Interviewer: Our starting design is a 76-residue minibinder: MSRERLLDSARYLLRQFAFAVAEVLETEPDPEQAREDIRYLARNLLFVLMLGVTGSREEAYRLVRRFEEEFEEEEE

Its target is a SANT domain-containing protein from Protostomia: KTVNYKVPKNSDLGSEANKVQREEQRKIDEAEPLTEEELAEKESLLTQGFISWTKRDFNQFIKVNEKYGRDDMENISREVEGKTPDEVIEYSTVFWERCHELQDIDRIMGQIERGEAKIQRRASIKRALDSKMARYRAPFHQLRIAYGNNKGKNYTEEEDRFLVCMLHKLGFDRENVYEELRVAVRSAPQFRFDWFLKSRNAHALQRRCNTLITLIERENQEIEEKERLEKKKKTGGTGGSTVVGSGAGGTPKSNQKRKADNTVPSNDKNKKKRKS

Computed backbone of the complex, before any changes:
């Protein structure tokens, strides 16, 4: 007869009474509607010395990985209820080494990957808005949007500027931020008679803000690409002209002005900007 | 609609305009931006008035746009 002996780690295991009690609770949970996949999953984790990890603890672990992404162990380890960070780190190590053994791994990985994609999207939006706002001393007054052909008929630039700037101020990823944005619109005195903007519900404002964010991301990408081509031009590159035509949105003369003199003494005399 | 109701509505709108102007001046520290905010406020008041006169959103927008073009020519 084969002996499935495991080396017990006394530091990893609680008292014998605690182990027995947890095993009985797992069997009660197991007697409910467990699939063959859930049974295999529980058995694998139990043989690894993770007897104290219930089905609920496992599901919680997956949710936390979805919330923070698999690489953020600092936050993952602190947010599993009922477990110490060291316990979570140890569990995570074994999980990622052996997760391919889970019958349900494709669904679990899909769940985690969707969470990670949301994190990446949030980071991209944050980067875009932060970069855009940083280009202006007073964004609520000065911010311009590079619409190209995508302005549409309904929103004015004044409205769009307020929406983008206020979204950034409120925190674009806050829960209910678009309802807060709606309230901010209704509180702004310059919009007192702006029936169109004040009639927009949170969903409509969200759609508009998503469009504006996309335009800003495109603008930022064009600026970054222009900077790369200028860098390559200084090192003797040959391919700079193809990007300028597509990404400029500005006049042809603007490229000529920039290249004429990097020190740009004539720009120091550029006092033609109207100021209040 | 009676003349009295129209005059009451106009008085209400003018009072609301005055309150909004005061609020812009109180909350907007940049005088050039305050001026632009007040101009935007006035443009939308004009739209509300034109909507009341014409009964047509399309006509109200057209009239407001025409006035904006006239103002732009004068400012040049």
């Amino acid at each position: 007869k084969t002996v499935n002996y495991k080396v017990p780690k006394n530091s990893d295991l609680g008292s014998e009474a605690n182990k027995v009690q947890r095993e009985e609770q797992r069997k009660i949970d197991e007697a409910e509607p467990l699939t063959e996949e859930e049974l295999a999953e529980k058995e694998s984790l139990l043989t690894q010395g993770f007897i104290s990890w219930t089905k609920r603890d496992f599901n919680q672990f997956i949710k936390v990985n979805e919330k923070y992404g698999r690489d953020d162990m600092e936050n993952i380890s602190r947010e599993v209820e009922g477990k110490t960070p060291d316990e979570v780190i140890e569990y995570s190590t074994v999980f990622w080494e052996r997760c391919h053994e889970l019958q349900d791994i494709d669904r679990i990985m899909g769940q985690i990957e969707r969470g990670e994609a949301k994190i990446q999207r949030r980071a991209s939006i944050k980067r875009a808005l932060d970069s855009k706002m940083a280009r202006y001393r007073a964004p609520f007054h000065q911010l311009r949007i590079a619409y190209g052909n995508n302005k549409g008929k309904n929103y004015t630039e004044e409205e769009d500027r307020f929406l983008v700037c206020m979204l950034h101020k409120l925190g674009f990823d806050r829960e209910n931020v678009y309802e807060e944005l709606r309230v901010a619109v209704r509180s702004a005195p310059q919009f007192r008679f702006d029936w169109f903007l004040k009639s927009r519900n949170a969903h409509a404002l969200q759609r508009r803000c998503n469009t504006l964010i996309t335009l800003i991301e495109r603008e930022n990408q064009e600026i970054e690409e222009k900077e790369r081509l200028e860098k390559k031009k200084k090192t003797g590159g040959t391919g700079g002209s193809t990007v300028v035509g597509s990404g400029a949105g500005g006049t042809p003369k603007s490229n000529q002005k920039r290249k004429a003199d990097n020190t740009v003494p004539s720009n120091d005399k550029n006092k033609k900007k109207r100021k209040s | 609609m009676s003349r009295e109701r129209l005059l009451d509505s106009a008085r209400y709108l003018l009072r609301q305009f005055a309150f909004a102007v005061a609020e812009v001046l109180e909350t907007e520290p940049d005088p050039e931006q305050a001026r632009e905010d007040i101009r935007y406020l006035a443009r939308n008041l004009l739209f509300v008035l034109m909507l009341g006169v014409t009964g047509s959103r399309e006509e109200a927008y057209r009239l407001v746009r025409r006035f904006e073009e006239e103002f732009e020519e004068e400012e040049e």

How does the binder sit?

Designer: All structures and binding outcomes here are computed estimates, not measurements. Two binder helices meet a target loop, with Leu13, Gln16, Phe17, Leu41, Asn44 and Leu45 gathered around the target's Phe193. Binder Glu23 forms a salt bridge with target Arg192, while binder Tyr40 hydrogen-bonds to target Thr156, Glu159 and Asp194.

Interviewer: Does changing the binder's asparagine 44 to arginine strengthen or weaken the complex?

Designer: It is predicted to strengthen it, so this mutant becomes the working design. The second-helix residue stays against target Phe193 but leaves Asp194, and binder Glu32 meets target His141. Arginine may suit the acidic neighborhood, though no salt bridge appears here.

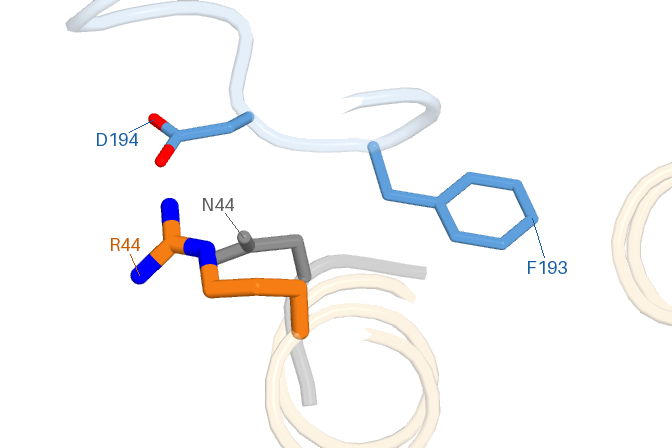
Asparagine 44 (gray) to arginine (orange), with target Phe193 and Asp194 in blue. Only one of the repeated predictions is pictured each time, with dashes for its possible hydrogen bonds; a bond that most other predictions lack is treated as absent in the text.

Interviewer: How does the glutamate 36 to arginine mutant compare with the working design?

Designer: It is expected to bind more weakly. Glutamate on the second helix rests against target His141, which arginine hardly reaches. Binder Glu32 and Gln33 also lose packing, which a new hydrogen bond from Gln33 to His141 apparently cannot offset.

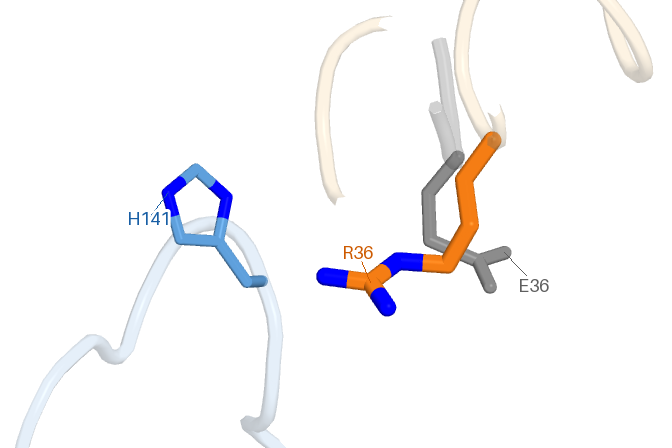
Glutamate 36 to arginine, beside target His141.

Interviewer: What does leucine 45 to valine do to binding?

Designer: It weakens predicted binding. Both side chains reach target Phe193 from the second helix, but the binder shifts. The shorter valine may fit the ring less well, and it is also less suited to helices.

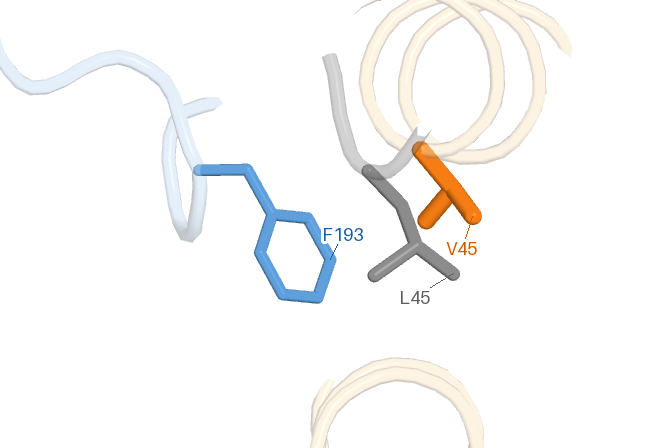
Leucine 45 to valine, beside target Phe193.

Interviewer: In deciding what to keep, should we expect worse binding from leucine 13 to valine with arginine 44 to histidine?

Designer: Yes, the prediction is far worse. On the first helix, valine only grazes target Phe193, where leucine lies against it. Histidine retains Phe193 and adds Asp194, but binder Glu32 and Gln33 lose contacts around target His141. Neither replacement can be blamed alone.

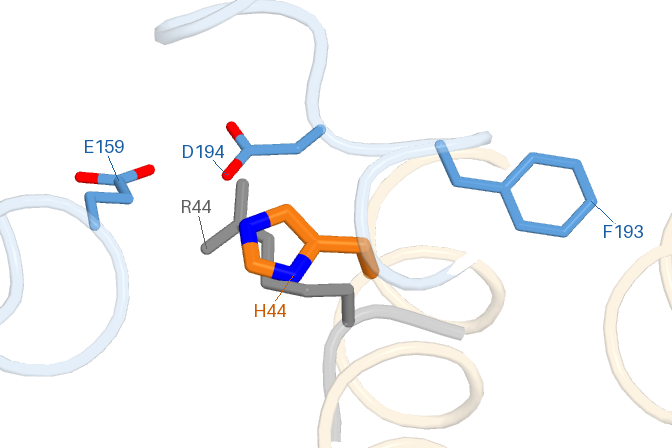
Arginine 44 to histidine, with target Glu159, Phe193 and Asp194.

Interviewer: Does glutamate 36 to aspartate, with aspartate 37 to threonine, strengthen or weaken the complex?

Designer: It weakens the modelled complex. Threonine preserves the second helix's contact with target Gln190, but the shortened residue 36 nearly loses target His141. The binder moves, and several other contacts change. Lost reach is plausible, though the two effects are not separated.

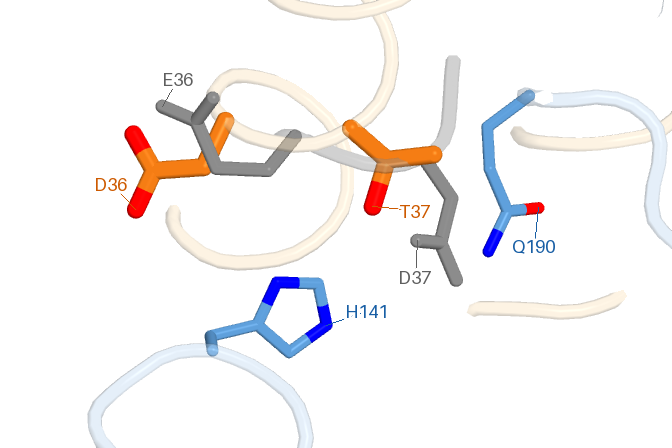
Glutamate 36 to aspartate and aspartate 37 to threonine, with target His141 and Gln190.

Interviewer: Describe how the mutant with valine 24 to glutamine and arginine 44 to methionine binds.

Designer: Far more weakly than the working design, by prediction. Valine on the first helix touches target Pro189, and arginine touches Phe193. The mutant cannot be placed reliably, so its contacts are unknown, though polar glutamine may be a poor partner for proline's nonpolar ring.

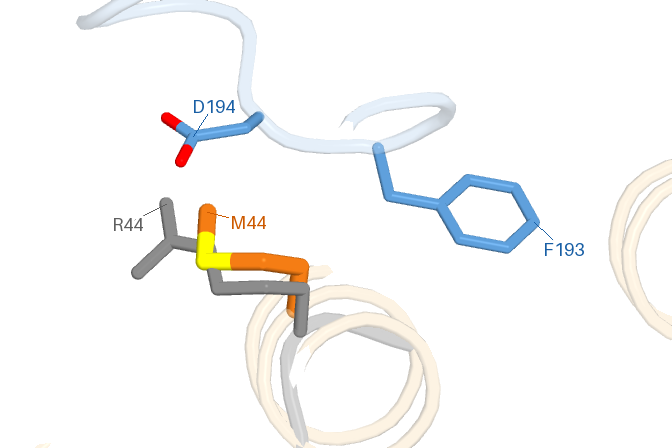
Arginine 44 to methionine, overlaid on the earlier pose, with target Phe193 and Asp194.

Interviewer: What happens with glutamine 33 to arginine plus tyrosine 40 to glutamine?

Designer: Predicted binding falls sharply. In the working design's second helix, Gln33 hydrogen-bonds to the target backbone at Phe140 and His141. Tyr40 lies against target Glu158 and Phe191 and hydrogen-bonds to Glu159 and Asp194. Either set could be disrupted, but no dependable structure shows which.

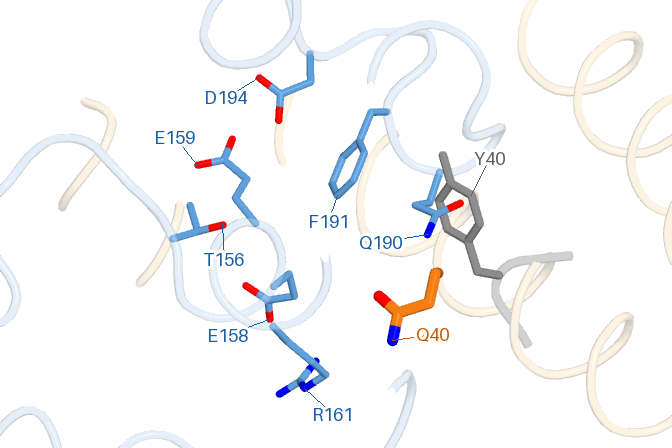
Tyrosine 40 to glutamine, with target residues including Glu158, Glu159, Phe191 and Asp194.

Interviewer: Should the leucine 41 to alanine mutant bind worse?

Designer: No, it should bind about the same, and the working design keeps leucine. From the second helix, leucine touches target Gln190, Arg192 and Phe193, whereas alanine reaches only Gln190. The binder resettles, perhaps compensating through Arg44 meeting target Asp194 and Gln33 gaining a hydrogen bond to target His141.

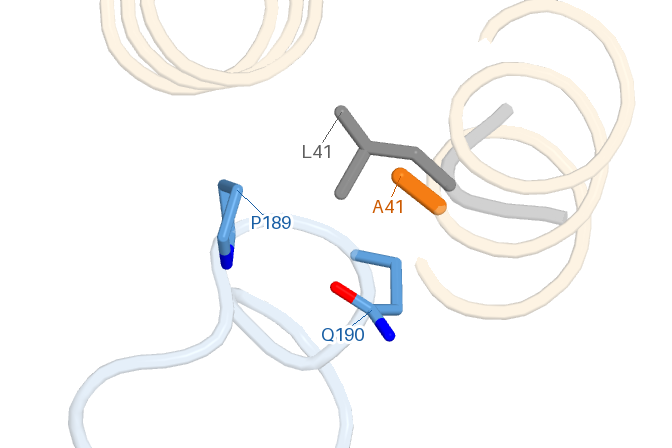
Leucine 41 to alanine, with the old binder overlaid on the new pose beside target Pro189 and Gln190.

Interviewer: Does tyrosine 40 to arginine strengthen or weaken the complex?

Designer: It greatly weakens it in the prediction, leaving the binder's placement uncertain. The target's nearby acids might seem to invite arginine, but a flexible, charged chain probably cannot reproduce tyrosine's ring packing and hydrogen bonds.

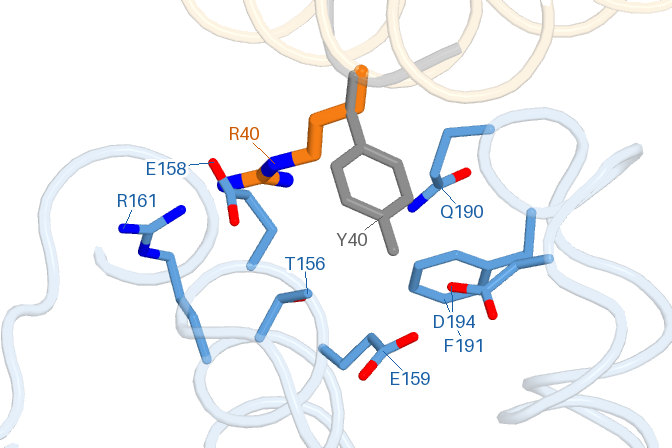
Tyrosine 40 to arginine, overlaid on the earlier pose near target Glu158, Glu159, Phe191 and Asp194.

Interviewer: How does the valine 24 to isoleucine mutant compare?

Designer: It is predicted to bind more tightly and becomes the working design, retaining Arg44. Isoleucine keeps valine's contact with target Pro189 and also reaches Gln190. Its extra carbon probably fills space along the loop, although binder Glu32 loses touch with target His141.

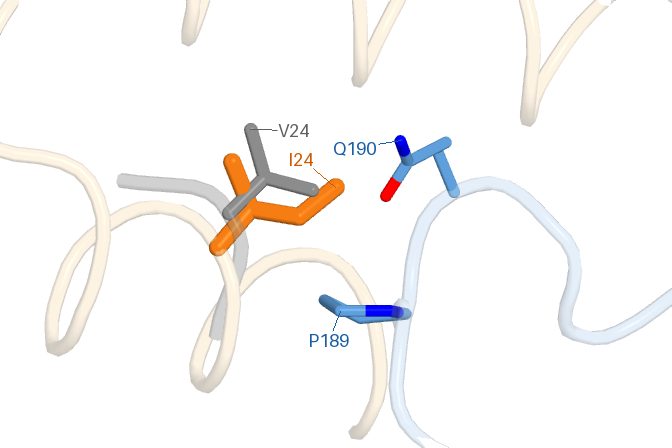
Valine 24 to isoleucine, with target Pro189 and Gln190.

Interviewer: What does leucine 41 to glutamate, with leucine 45 to tryptophan, do to binding?

Designer: It weakens computed binding greatly. Both leucines touch target Phe193, and Leu41 also meets Gln190. No trustworthy arrangement emerges for the mutant. A charge in this nonpolar patch, crowding by tryptophan, or both could be responsible.

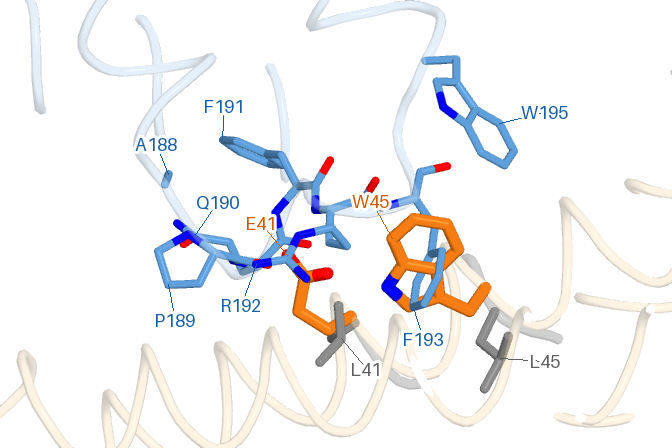
Leucine 41 to glutamate and leucine 45 to tryptophan, overlaid on the earlier pose near target Gln190, Arg192 and Phe193.

Interviewer: Should we expect worse binding from tyrosine 40 to asparagine?

Designer: Yes, far worse in the prediction. Asparagine only brushes target Glu158 and Gln190, losing tyrosine's contact with Phe191 and its hydrogen bonds to Glu159 and Asp194, and the binder shifts. It seems too small to span this site.

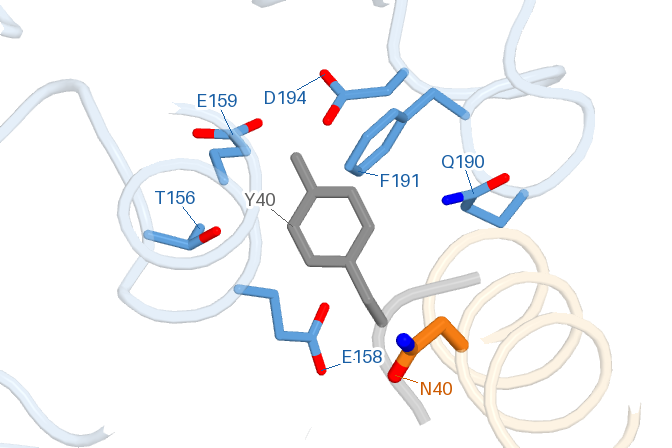
Tyrosine 40 to asparagine, near target Glu158, Glu159, Gln190, Phe191 and Asp194.

Interviewer: Does valine 48 to asparagine strengthen or weaken the complex?

Designer: It is predicted to weaken it severely. Valine on the second helix rests against target Trp195, while the mutant has no reliable placement. A polar amide probably covers that aromatic surface poorly, and asparagine may also unsettle the helix.

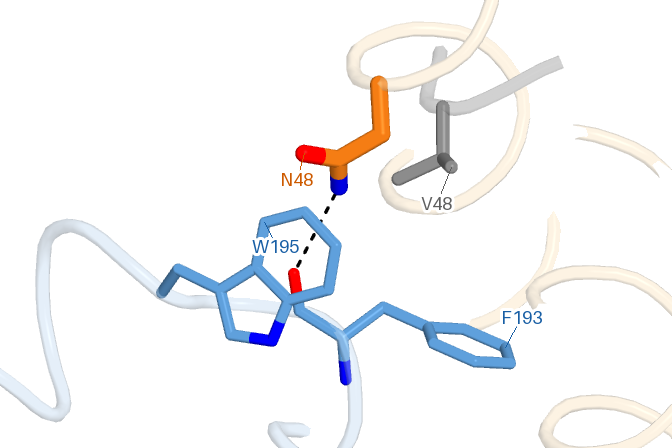
Valine 48 to asparagine, with target Phe193 and Trp195.

Interviewer: Describe binding for glutamate 36 to arginine combined with leucine 45 to aspartate.

Designer: It is expected to be far weaker than the working design's. The original residues touch target His141 and Phe193, respectively, and the new contacts cannot be assigned. Arg36 is unfavorable alone in an earlier design, and a carboxylate beside Phe193 plausibly adds a penalty.

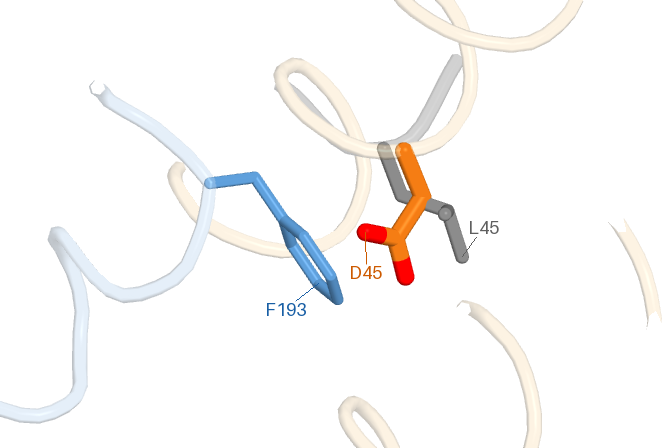
Leucine 45 to aspartate, overlaid on the earlier pose beside target Phe193.

Interviewer: What do glutamine 33 to methionine and tyrosine 40 to tryptophan do together?

Designer: They weaken predicted binding. Methionine trades glutamine's packing against target Phe140 for Ala138 and His141, and the binder repositions. Tryptophan preserves the ring contacts and hydrogen-bonds to the backbone of target Gln190, but loses the bonds to Glu159 and Asp194. That loss may matter, though methionine could contribute.

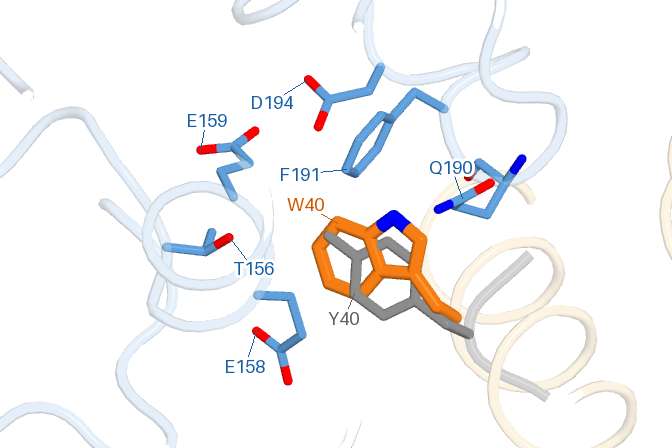
Tyrosine 40 to tryptophan, with the old binder overlaid on the new pose near target Glu159, Gln190, Phe191 and Asp194.

Interviewer: In choosing what to keep, should we expect worse binding from glutamine 16 to glutamate with glutamine 33 to histidine?

Designer: No, this mutant is predicted to bind better, and both replacements are kept. On the first helix, Glu16 exchanges hydrogen bonds with target Arg192 for a salt bridge and still touches Phe193. His33 rests against target His141 without glutamine's hydrogen bonds, while binder Asp37 gains one to His141 and Glu36 loses contact. The charge pairing looks helpful, but neither replacement is isolated.

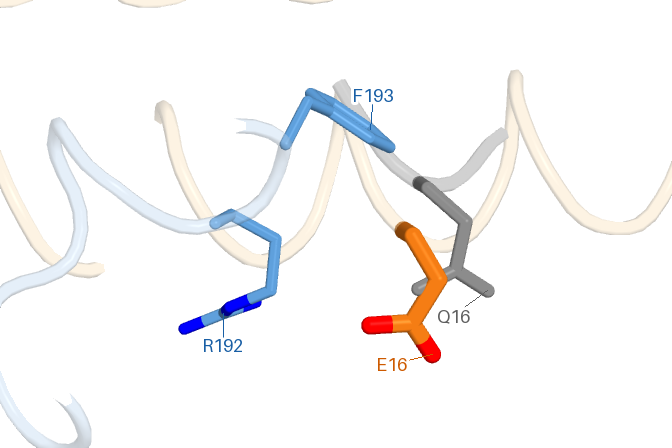
Glutamine 16 to glutamate, with target Arg192 and Phe193.

Interviewer: Which design is best overall?

Designer: The one carrying Glu16, Ile24, His33 and Arg44, predicted to bind far better than the start: MSRERLLDSARYLLREFAFAVAEILETEPDPEHAREDIRYLARRLLFVLMLGVTGSREEAYRLVRRFEEEFEEEEE

Its interface is modelled with confidence and includes salt bridges from binder Arg43 and Arg44 to target Glu158 and Asp194, respectively.

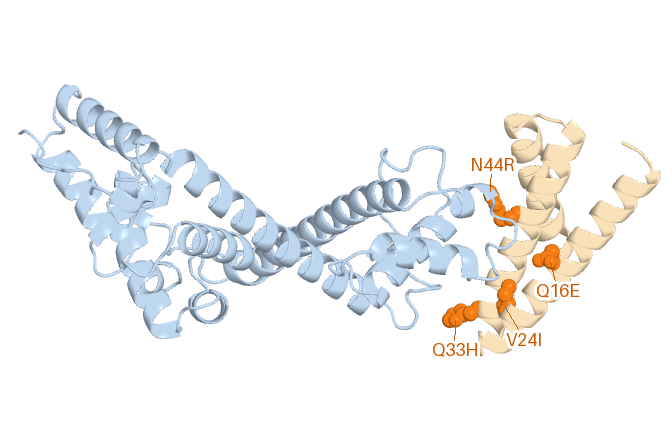
The final complex, with the target pale blue, the binder pale orange and side chains that differ from the start as orange spheres.

Interviewer: What does this target want from a binder?

Designer: The predictions favor nonpolar cover for the target's rings: binder Leu13, Phe17 and Leu45 around Phe193, Val48 against Trp195, and Ile24 along Pro189. At binder position 40 they favor tyrosine, which combines ring packing with hydrogen bonds to target Glu159 and Asp194. Around this core, the preferred design matches charges, with Glu16 and Glu23 facing target Arg192 and with Arg43 and Arg44 facing target acids, while its His33 and Asp37 meet target His141.

Binder position 41 tolerates alanine, but the predictions disfavor shortening Leu45, making Val48 polar, putting arginine at 36, or exchanging Tyr40 for the alternatives tried. Acidic residues at 41 or 45 also look risky, although that evidence comes only from paired replacements.